How can an antibody grip a surface where greasy side chains lie among positively charged lysines? This site on the ribonuclease P protein component from Clostridia mixes both across helix, strands and loops, and any charge that loses its water needs a new partner.

Target sequence: MVMKKTKMLKKNYEFKKVLTKGKCFSGKYIMAFIQKNNSKRLNFLGLAISTKVCKAVGRNRLKRLIRESYLLEESKIPEGYSIVFLWNKREKPENAYFKNIYDDVKKIFSKAELYSEKG

Starting antibody Fv: VH: QVQLVQSGAEVKKPGSSVKVSCKASGGSFTFSFSHWVRQAPGQGLEYLGYIFDVFDFRNYNEKFKGRVTITADKSTSTAYMELSSLRSEDTAVYYCARHEYGYMGTDSFYWGQGTMVTVSS VL: DVVMTQSPLSLPVTLGQPASISCRSSQSDKDWFGDNELYWFQQRPGQSPRRLIYKDPNRDSGVPDRFSGSGSGTDFTLKISRVEAEDVGVYYCMQDNDDNDTFGQGTKLEIK

In silico complex, binder last:
């Protein structure tokens, strides 16, 4: 699946700005900081899994679950948002699987009112 | 509530290095930035750099790039600032500061008590 | 290379009167993620600094409502509506820019 309107965050200051300016929304396993950006045509996605959560292989697995869940919802949310997902430190990474991460992404986007833009 | 406790005052000779620690206790947060700031006697605040706790993101003030190293020990909640090739102009109080972001979007900023570093021959 | 310029550098004020401190950034660094945020810190004599205003104009917890921040772009102001004896100290602005986090020179507030 290929992202059509989303670029990945790459630079430290980009993560810092989204994390400091964004509003926080939580699911059970993940949380997100979501900011309306100045692009108006692009979304930005950051995946910030702390090295304290698990080793690199495990972090890459968690990032993949989140990224694939995001991709399923990409076309259903408006453009012009920057989003950084974080892992909930109180949950074990081995408890993550696609369905529960996908349910969290949908819950987060619902709480952020991203599905209601068509009104 | 977060408390930041810094290591004690140091007297150093020119050309040596100093490493100041900053231990955080308490608090409940999602992520934090550990900042380092110094203040020469009778002077204003001067920013040195930061480290971000989620990754090893580091940023240094260009004036100190090459001489300053900022690190953190995840297991002890302690940030460190090391300044090498010390000169008399580096005599200052060195502060750590911690910018914490909690669940529900809380934004908190704490300062350590300061560490006096004196560089003299 | 951002320079934060405060004025005045010395501010004698009569107790109970208002005070106003200006901060100007040499650049406004806009990108897709918005303007850089501005902060105000207070340093009382012999103490560590404390944050007064974050992401201007938000007042920090425990900061009296006589302190207020305003401004945007490159020009910002900290106001104290009625100066009290405990307000003596040095006030610093800082712009939160990942590449150019910089303090102003400081403004020393004194009771005359």

All structures here, and all verdicts on binding, come from computation rather than measurement. Binder residues are marked HC (heavy chain) or LC (light chain) and numbered sequentially along each chain; unmarked residues are the target's. Each candidate is built on and compared with the baseline, the best design so far.

## Candidate 1

What is the expected effect of HC Tyr101 to Asp, LC Asp31 to Ser, LC Phe33 to Leu and LC Glu37 to Gly? HC Tyr101 touches Thr20, the two acids pair with Lys17 and Lys21 respectively, and LC Phe33 nestles among Leu9, Glu14, Lys17 and Phe44.

Result: Binding is expected to fall sharply, so the baseline stays. No reliable pose emerges, but removing salt bridges and aromatic packing together is plausibly costly.

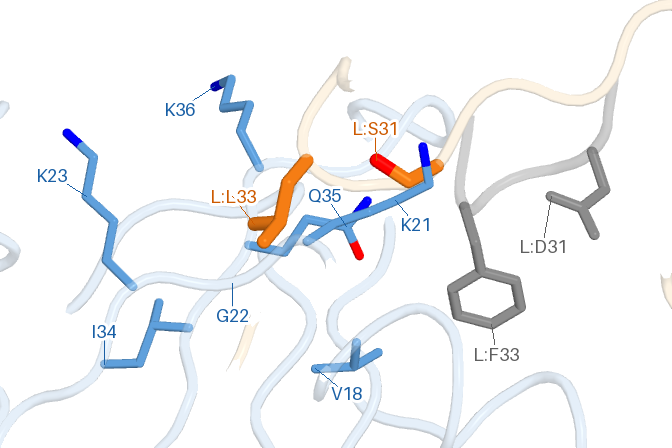
LC Phe33 to Leu and LC Asp31 to Ser, overlaid on the earlier pose near Lys21 and Gln35, with old side chains gray, new ones orange and target residues blue. Each close-up shows one of several predicted models, with close polar atoms joined by dashes; the text counts only contacts that most of the models share.

## Candidate 2

Suppose HC Val54 to Pro and LC Asp101 to Ser are introduced. The valine rests on Ser50, and the aspartate pairs with Lys16. What happens to binding?

Result: It probably weakens, and the baseline stands. The pose is uncertain; Lys16 may miss its partner, or proline may strain CDR-H2.

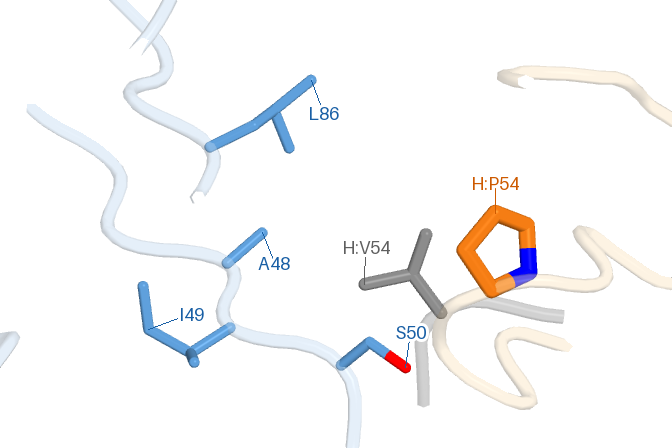
HC Val54 to Pro, near Ala48, Ser50 and Leu86.

## Candidate 3

Do HC Tyr50 to Asp and HC Arg58 to Asn make a better binder? In CDR-H2, the tyrosine lies against Lys16 and the arginine grazes Asn12.

Result: No, a far worse one is predicted, and both are dropped. No dependable pose explains this, though a short acid may poorly replace a ring supporting lysine's hydrocarbon stem.

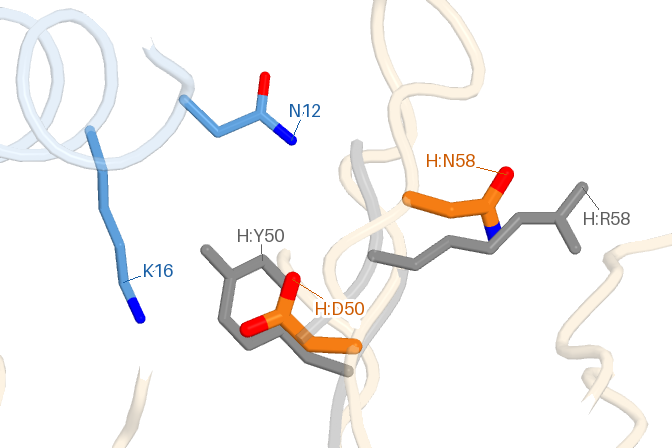
HC Tyr50 to Asp and HC Arg58 to Asn, with Asn12 and Lys16.

## Candidate 4

What should we expect from HC Val54 to Leu and LC Phe33 to Asp? The valine touches Ser50, while the ring's neighbours include Leu9, Glu14 and Phe44.

Result: Weaker binding is expected, so the baseline holds. The pose is unresolved, but an acid would likely sit badly among nonpolar groups and a glutamate.

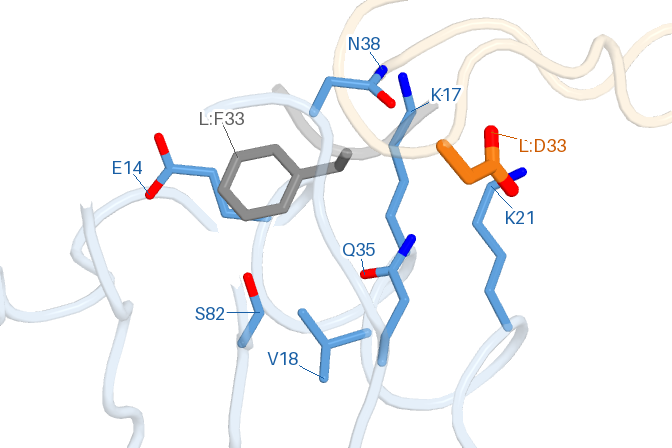
LC Phe33 to Asp, overlaid on the earlier pose near Glu14, Lys17 and Gln35.

## Candidate 5

Suppose the swaps are HC Phe57 to Leu, LC Phe33 to Leu, LC Asp35 to Pro and LC Asp98 to Gln. HC Phe57 covers Asn12 and Phe15, LC Phe33 reaches Leu9 and Phe44, LC Asp35's backbone bonds to Lys21, and LC Asp98 touches Tyr13. How does binding respond?

Result: It likely improves, and this becomes the baseline. LC Leu33 gives up Leu9 and Phe44 but retains Glu14, Lys17 and Gln35, while the other swapped positions keep their partners. HC Phe33 and HC Phe55 gain Leu19, and LC Gly34's backbone bonds to Lys17. Proline may steady CDR-L1, though no swap is isolated.

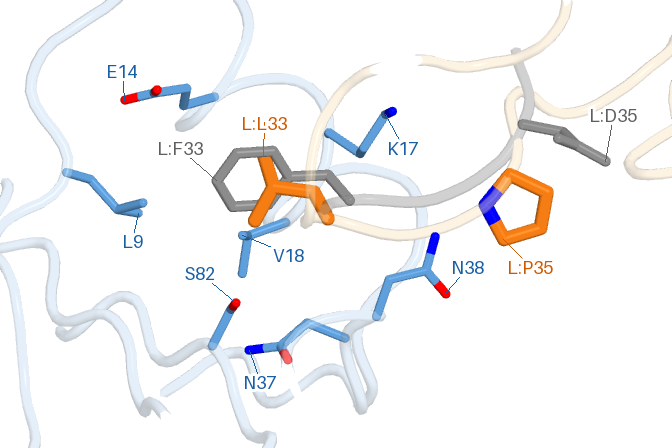
LC Phe33 to Leu and LC Asp35 to Pro, near Leu9, Glu14 and Lys17.

## Candidate 6

Do HC Val54 to Tyr and LC Asn36 to Pro improve the binder? The valine's backbone hydrogen-bonds to Ser50, and the asparagine bonds to Lys17.

Result: Yes, by prediction, and both carry forward. HC Tyr54 lies against Met31, Leu86 and Lys89 and hydrogen-bonds to the backbones of Trp87 and Lys89. LC Pro36 only brushes Lys21. A ring with a polar tip seems suited to this nonpolar patch edged by backbone.

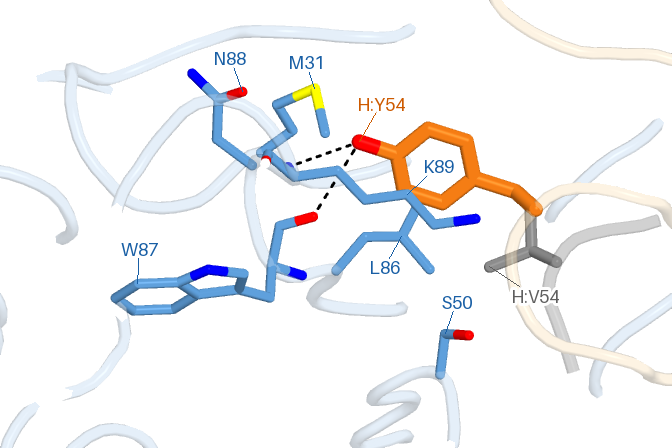
HC Val54 to Tyr, among Met31, Leu86, Trp87 and Lys89.

## Candidate 7

What is the expected effect of HC Tyr101 to Leu and LC Gly34 to Ser? The tyrosine now touches Leu19 and target Phe33 and bonds to Leu19's backbone. The glycine's backbone bonds to Lys17.

Result: Binding is expected to strengthen, giving a new baseline. HC Leu101 covers Leu19, Thr20 and target Phe33, while LC Ser34 hydrogen-bonds to Lys21 and Gln35. LC Asp96 also gains a salt bridge to Lys21. Adding polar partners while preserving nonpolar packing may explain the gain.

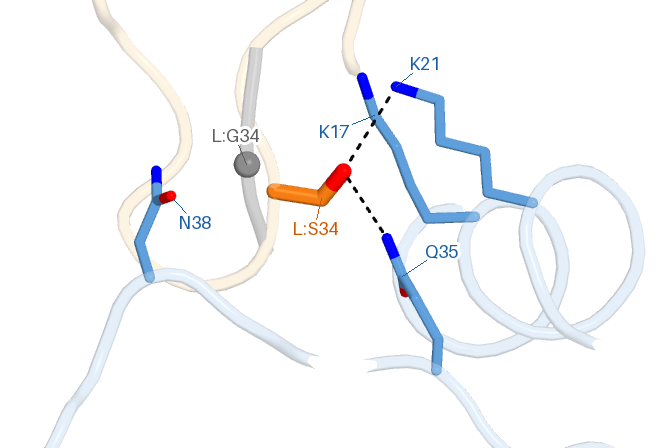
LC Gly34 to Ser, with Lys17, Lys21 and Gln35.

## Candidate 8

Suppose HC Phe33 to Asp and LC Leu33 to Arg are made. The ring spans Lys16, Leu19 and Thr20; the leucine touches Phe44 and bonds backbone to backbone with Asn38. What follows?

Result: Binding probably weakens greatly, and the baseline stays. There is no trustworthy pose, but both swaps put charge where nonpolar packing was, a likely penalty.

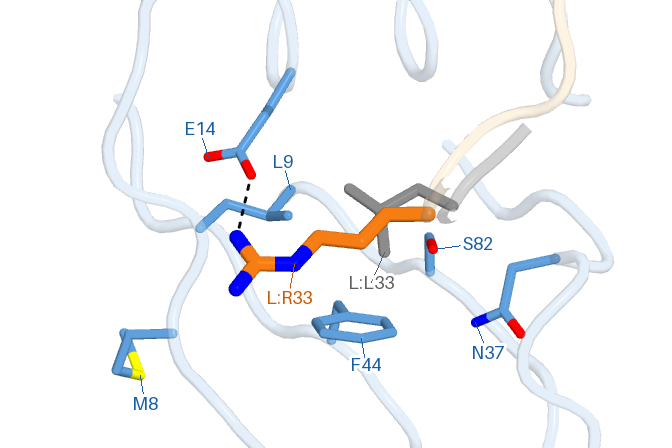
LC Leu33 to Arg, near Leu9, Glu14 and Phe44.

## Candidate 9

Do HC His99 to Leu and HC Tyr103 to Ser make a better binder? In CDR-H3, the histidine rests on Thr20, while the tyrosine has no lasting target contact.

Result: Yes, a better one is predicted, and it becomes the baseline. HC Leu99 merely skims Thr20, but HC Ser103 forms a backbone-to-backbone hydrogen bond with Cys24. A smaller side chain may let the loop approach that strand.

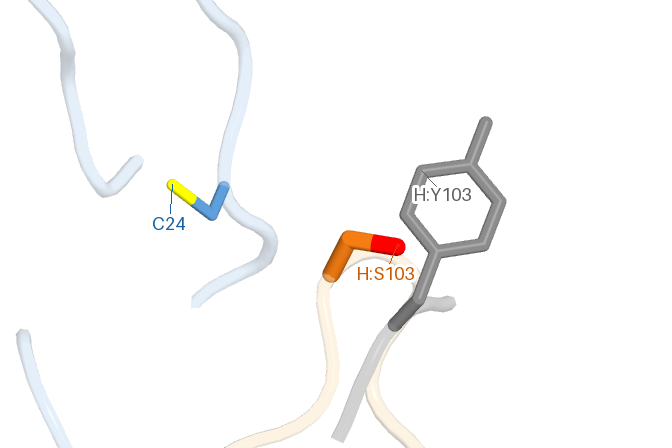
HC Tyr103 to Ser, beside Cys24.

## Candidate 10

What should we expect from HC Phe33 to Leu, HC Tyr54 to Trp, LC Leu33 to Met and LC Asp96 to Trp? HC Phe33 spans Lys16, Leu19 and Thr20, and HC Tyr54 engages Ser50, Leu86, Trp87 and Lys89. LC Leu33 meets Phe44 and the Asn38 loop, and LC Asp96 pairs with Lys21.

Result: Much weaker binding is expected, and none is kept. The pose shifts: HC Leu33 retains only Lys16, HC Trp54 only Lys89, and HC Phe31 leaves Met31, target Phe33 and Leu86. LC Met33 reaches Leu9, Glu14 and Phe44, while LC Trp96 meets Lys16 and Thr20. The added bulk may lever the heavy chain off its nonpolar footing.

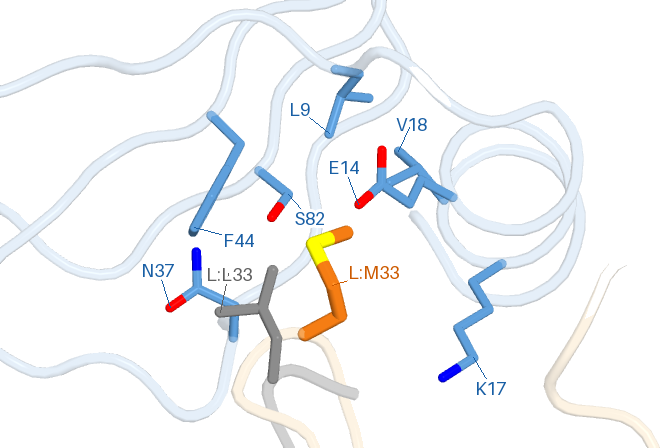
LC Leu33 to Met, near Leu9, Glu14 and Phe44.

## Candidate 11

Suppose HC Arg58 to Ser and LC Asp31 to Arg are introduced. The arginine's backbone bonds to Asn12, and the aspartate pairs with Lys17. What happens to binding?

Result: Probably little change, so the baseline stays. HC Ser58 keeps the backbone bond, while LC Arg31 finds no steady partner. The salt bridge may be dispensable, or offset by new bonds from HC Asp56 to Thr51.

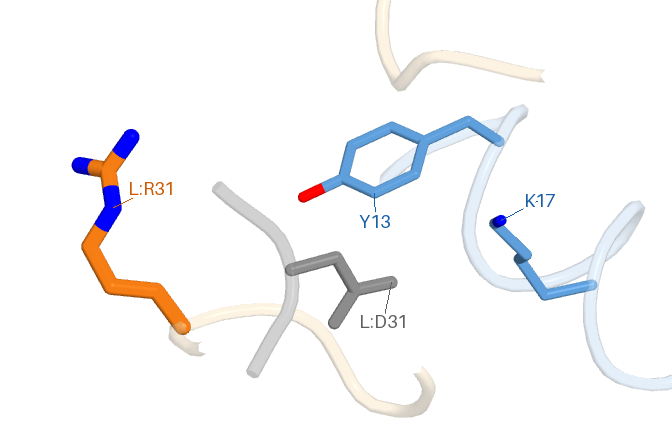
LC Asp31 to Arg, with Tyr13 and Lys17.

## Candidate 12

Do HC Ser103 to Asp and LC Pro36 to Asp improve the binder? The serine bonds to Cys24's backbone, and the proline grazes Lys17 and Lys21.

Result: No, predicted binding is worse, and both are dropped. LC Asp36 gains a salt bridge to Lys17, but the Cys24 bond disappears and CDR-L1 rearranges its contacts around Asn38. Those changes may outweigh the new charge pair.

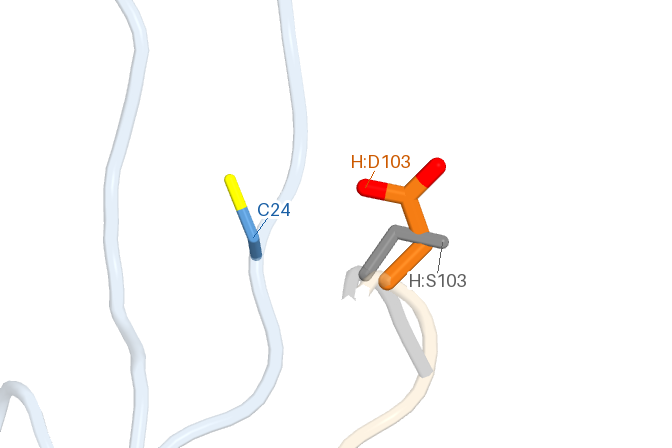
HC Ser103 to Asp, beside Cys24.

## Candidate 13

What is the expected effect of HC Leu101 to Met and LC Gln98 to Phe? The leucine covers Leu19, Thr20 and target Phe33; the glutamine touches and hydrogen-bonds to Tyr13.

Result: Binding is expected to diminish, and the baseline holds. HC Met101 misses target Phe33, and LC Phe98 touches Tyr13 without the hydrogen bond. Either loss could be responsible.

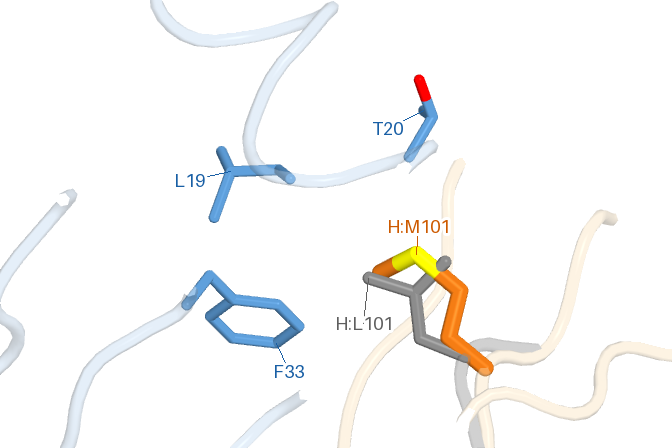
HC Leu101 to Met, with Leu19, Thr20 and target Phe33.

## Candidate 14

Suppose HC Ser103 to Asp and LC Pro36 to Asp come with HC Met104 to Ser and LC Asn97 to Phe. The serine bonds to Cys24, the proline skims Lys17 and Lys21, the methionine brushes Lys23, and the asparagine has no steady partner. How does binding respond?

Result: It probably weakens, so nothing carries forward. Again the Lys17 salt bridge forms and the Cys24 bond breaks, apparently a poor trade. HC Ser104 and LC Phe97 add no firm contact.

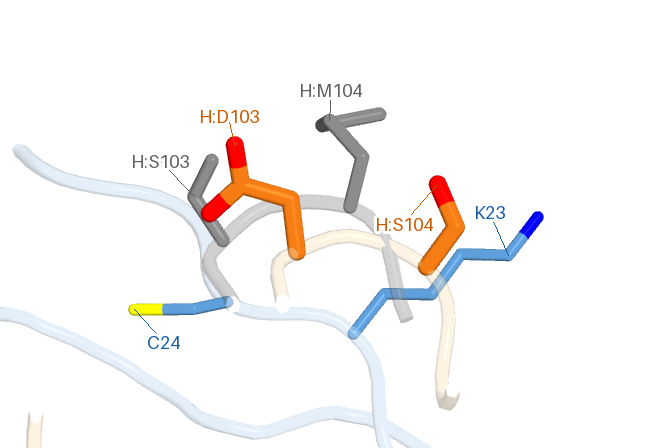
HC Ser103 to Asp and HC Met104 to Ser, beside Lys23 and Cys24.

## Candidate 15

Do HC Phe31 to Leu, HC Phe55 to Ile, HC Met104 to Ser and HC Asp107 to His make a better binder? HC Phe31 covers Met31, target Phe33 and Leu86; HC Phe55 meets Leu19, Ala48, Ser50 and Leu86. The methionine grazes Lys23, and the aspartate Thr20.

Result: Yes, by prediction, and this becomes the baseline. HC His107 rests on Thr20 and bonds to its backbone, HC Asp53 pairs with Lys52, and HC Asp56 bonds to Ser50. HC Ile55 keeps Ala48 and Leu86, while HC Leu31 and HC Ser104 make only glancing contact. The new polar bonds may more than repay the lost packing.

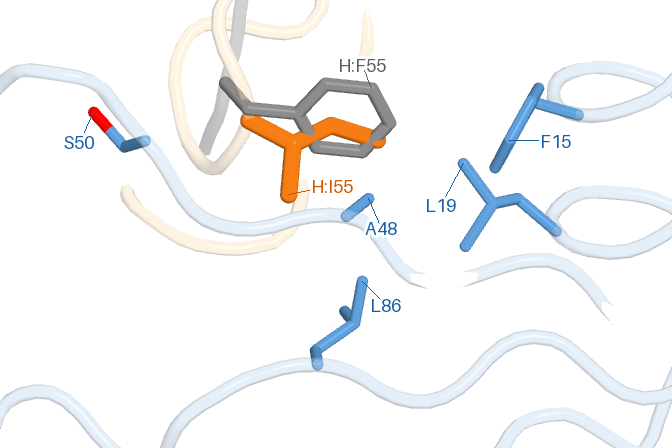
HC Phe55 to Ile, among Leu19, Ala48, Ser50 and Leu86.

## Candidate 16

What should we expect from HC Leu99 to Ile and LC Pro36 to Trp? The leucine lightly touches Thr20, as the proline does Lys17 and Lys21.

Result: Weaker binding is expected, and the baseline stands. Neither new residue holds a target contact, and bonds around Asn38 reshuffle. The contacts offer no clear cause; loop shape may matter.

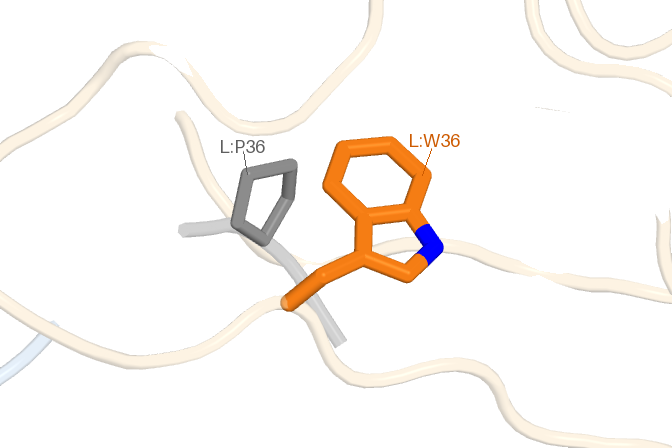
LC Pro36 to Trp, with the old binder overlaid on the new pose and no target residue near enough to draw.

## Candidate 17

Suppose the swaps are HC Gly105 to Leu, HC His107 to Tyr, LC Asp31 to Glu and LC Asp96 to Gln. The glycine skims Gly22 and Lys23, and the histidine bonds to Thr20. LC Asp31 now lacks a steady partner, and LC Asp96 only brushes Lys21. What happens to binding?

Result: It probably weakens, and the baseline stays. The new residues all make only faint contact. HC Tyr107 lacks the Thr20 bond and HC Ser103 loses its Cys24 bond, suggesting that extra bulk unseats CDR-H3.

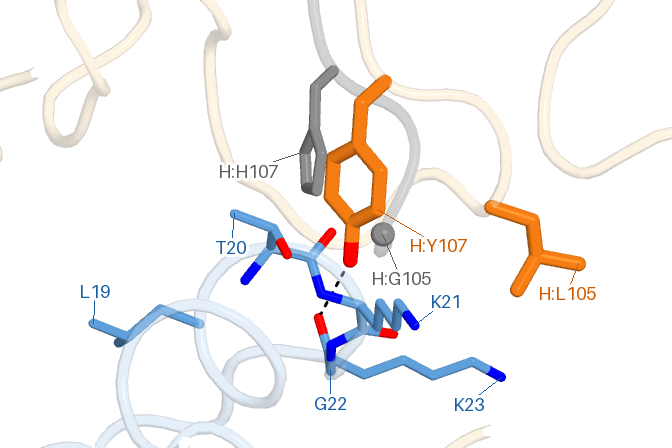
HC His107 to Tyr and HC Gly105 to Leu, near Thr20, Gly22 and Lys23.

## What the predictions favor

Candidate 15 is the best overall, with a confidently modelled interface and far better predicted binding than the start. It combines the swaps of candidates 5, 6, 7, 9 and 15.

Final sequence: VH: QVQLVQSGAEVKKPGSSVKVSCKASGGSFTLSFSHWVRQAPGQGLEYLGYIFDYIDLRNYNEKFKGRVTITADKSTSTAYMELSSLRSEDTAVYYCARLELGSSGTHSFYWGQGTMVTVSS VL: DVVMTQSPLSLPVTLGQPASISCRSSQSDKDWLSPPELYWFQQRPGQSPRRLIYKDPNRDSGVPDRFSGSGSGTDFTLKISRVEAEDVGVYYCMQDNQDNDTFGQGTKLEIK

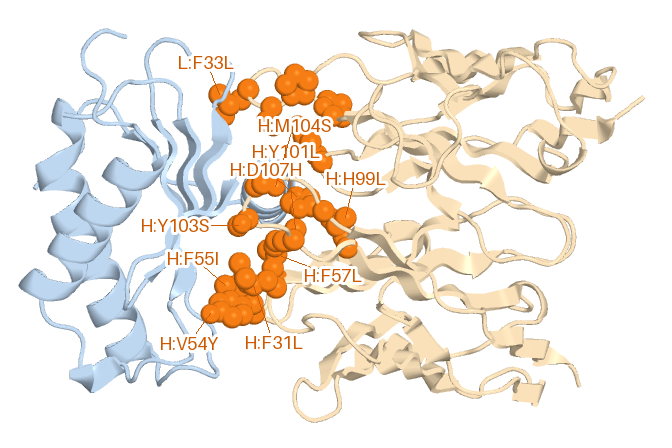
The final complex, with the target pale blue, the binder pale orange and side chains that differ from the start as orange spheres.

Because swaps always come in groups, each position's role is an inference. The predictions favor aromatic rings at HC 33, HC 50 and HC 52 against the helix bearing Lys16, Leu19 and Thr20. They favor branched nonpolar side chains at HC 55, HC 57, HC 101 and LC 33, and tyrosine at HC 54, where packing and hydrogen bonding combine.

Around this core, they favor well-placed polar groups: HC Ser103 and HC His107 bonding to target backbone, LC Ser34 reaching Lys21 and Gln35, and LC Gln98 beside Tyr13. Acids at HC 53, LC 37 and LC 101 meet Lys52, Lys21 and Lys16 respectively, while prolines at LC 35 and LC 36 may hold CDR-L1 in shape.

They disfavor charge at the packing positions HC 33, HC 50, HC 101 and LC 33, and added bulk that shifts the pose or crowds CDR-H3. Even on this lysine-rich target, an extra salt bridge appears not to be worth losing the backbone bond to Cys24.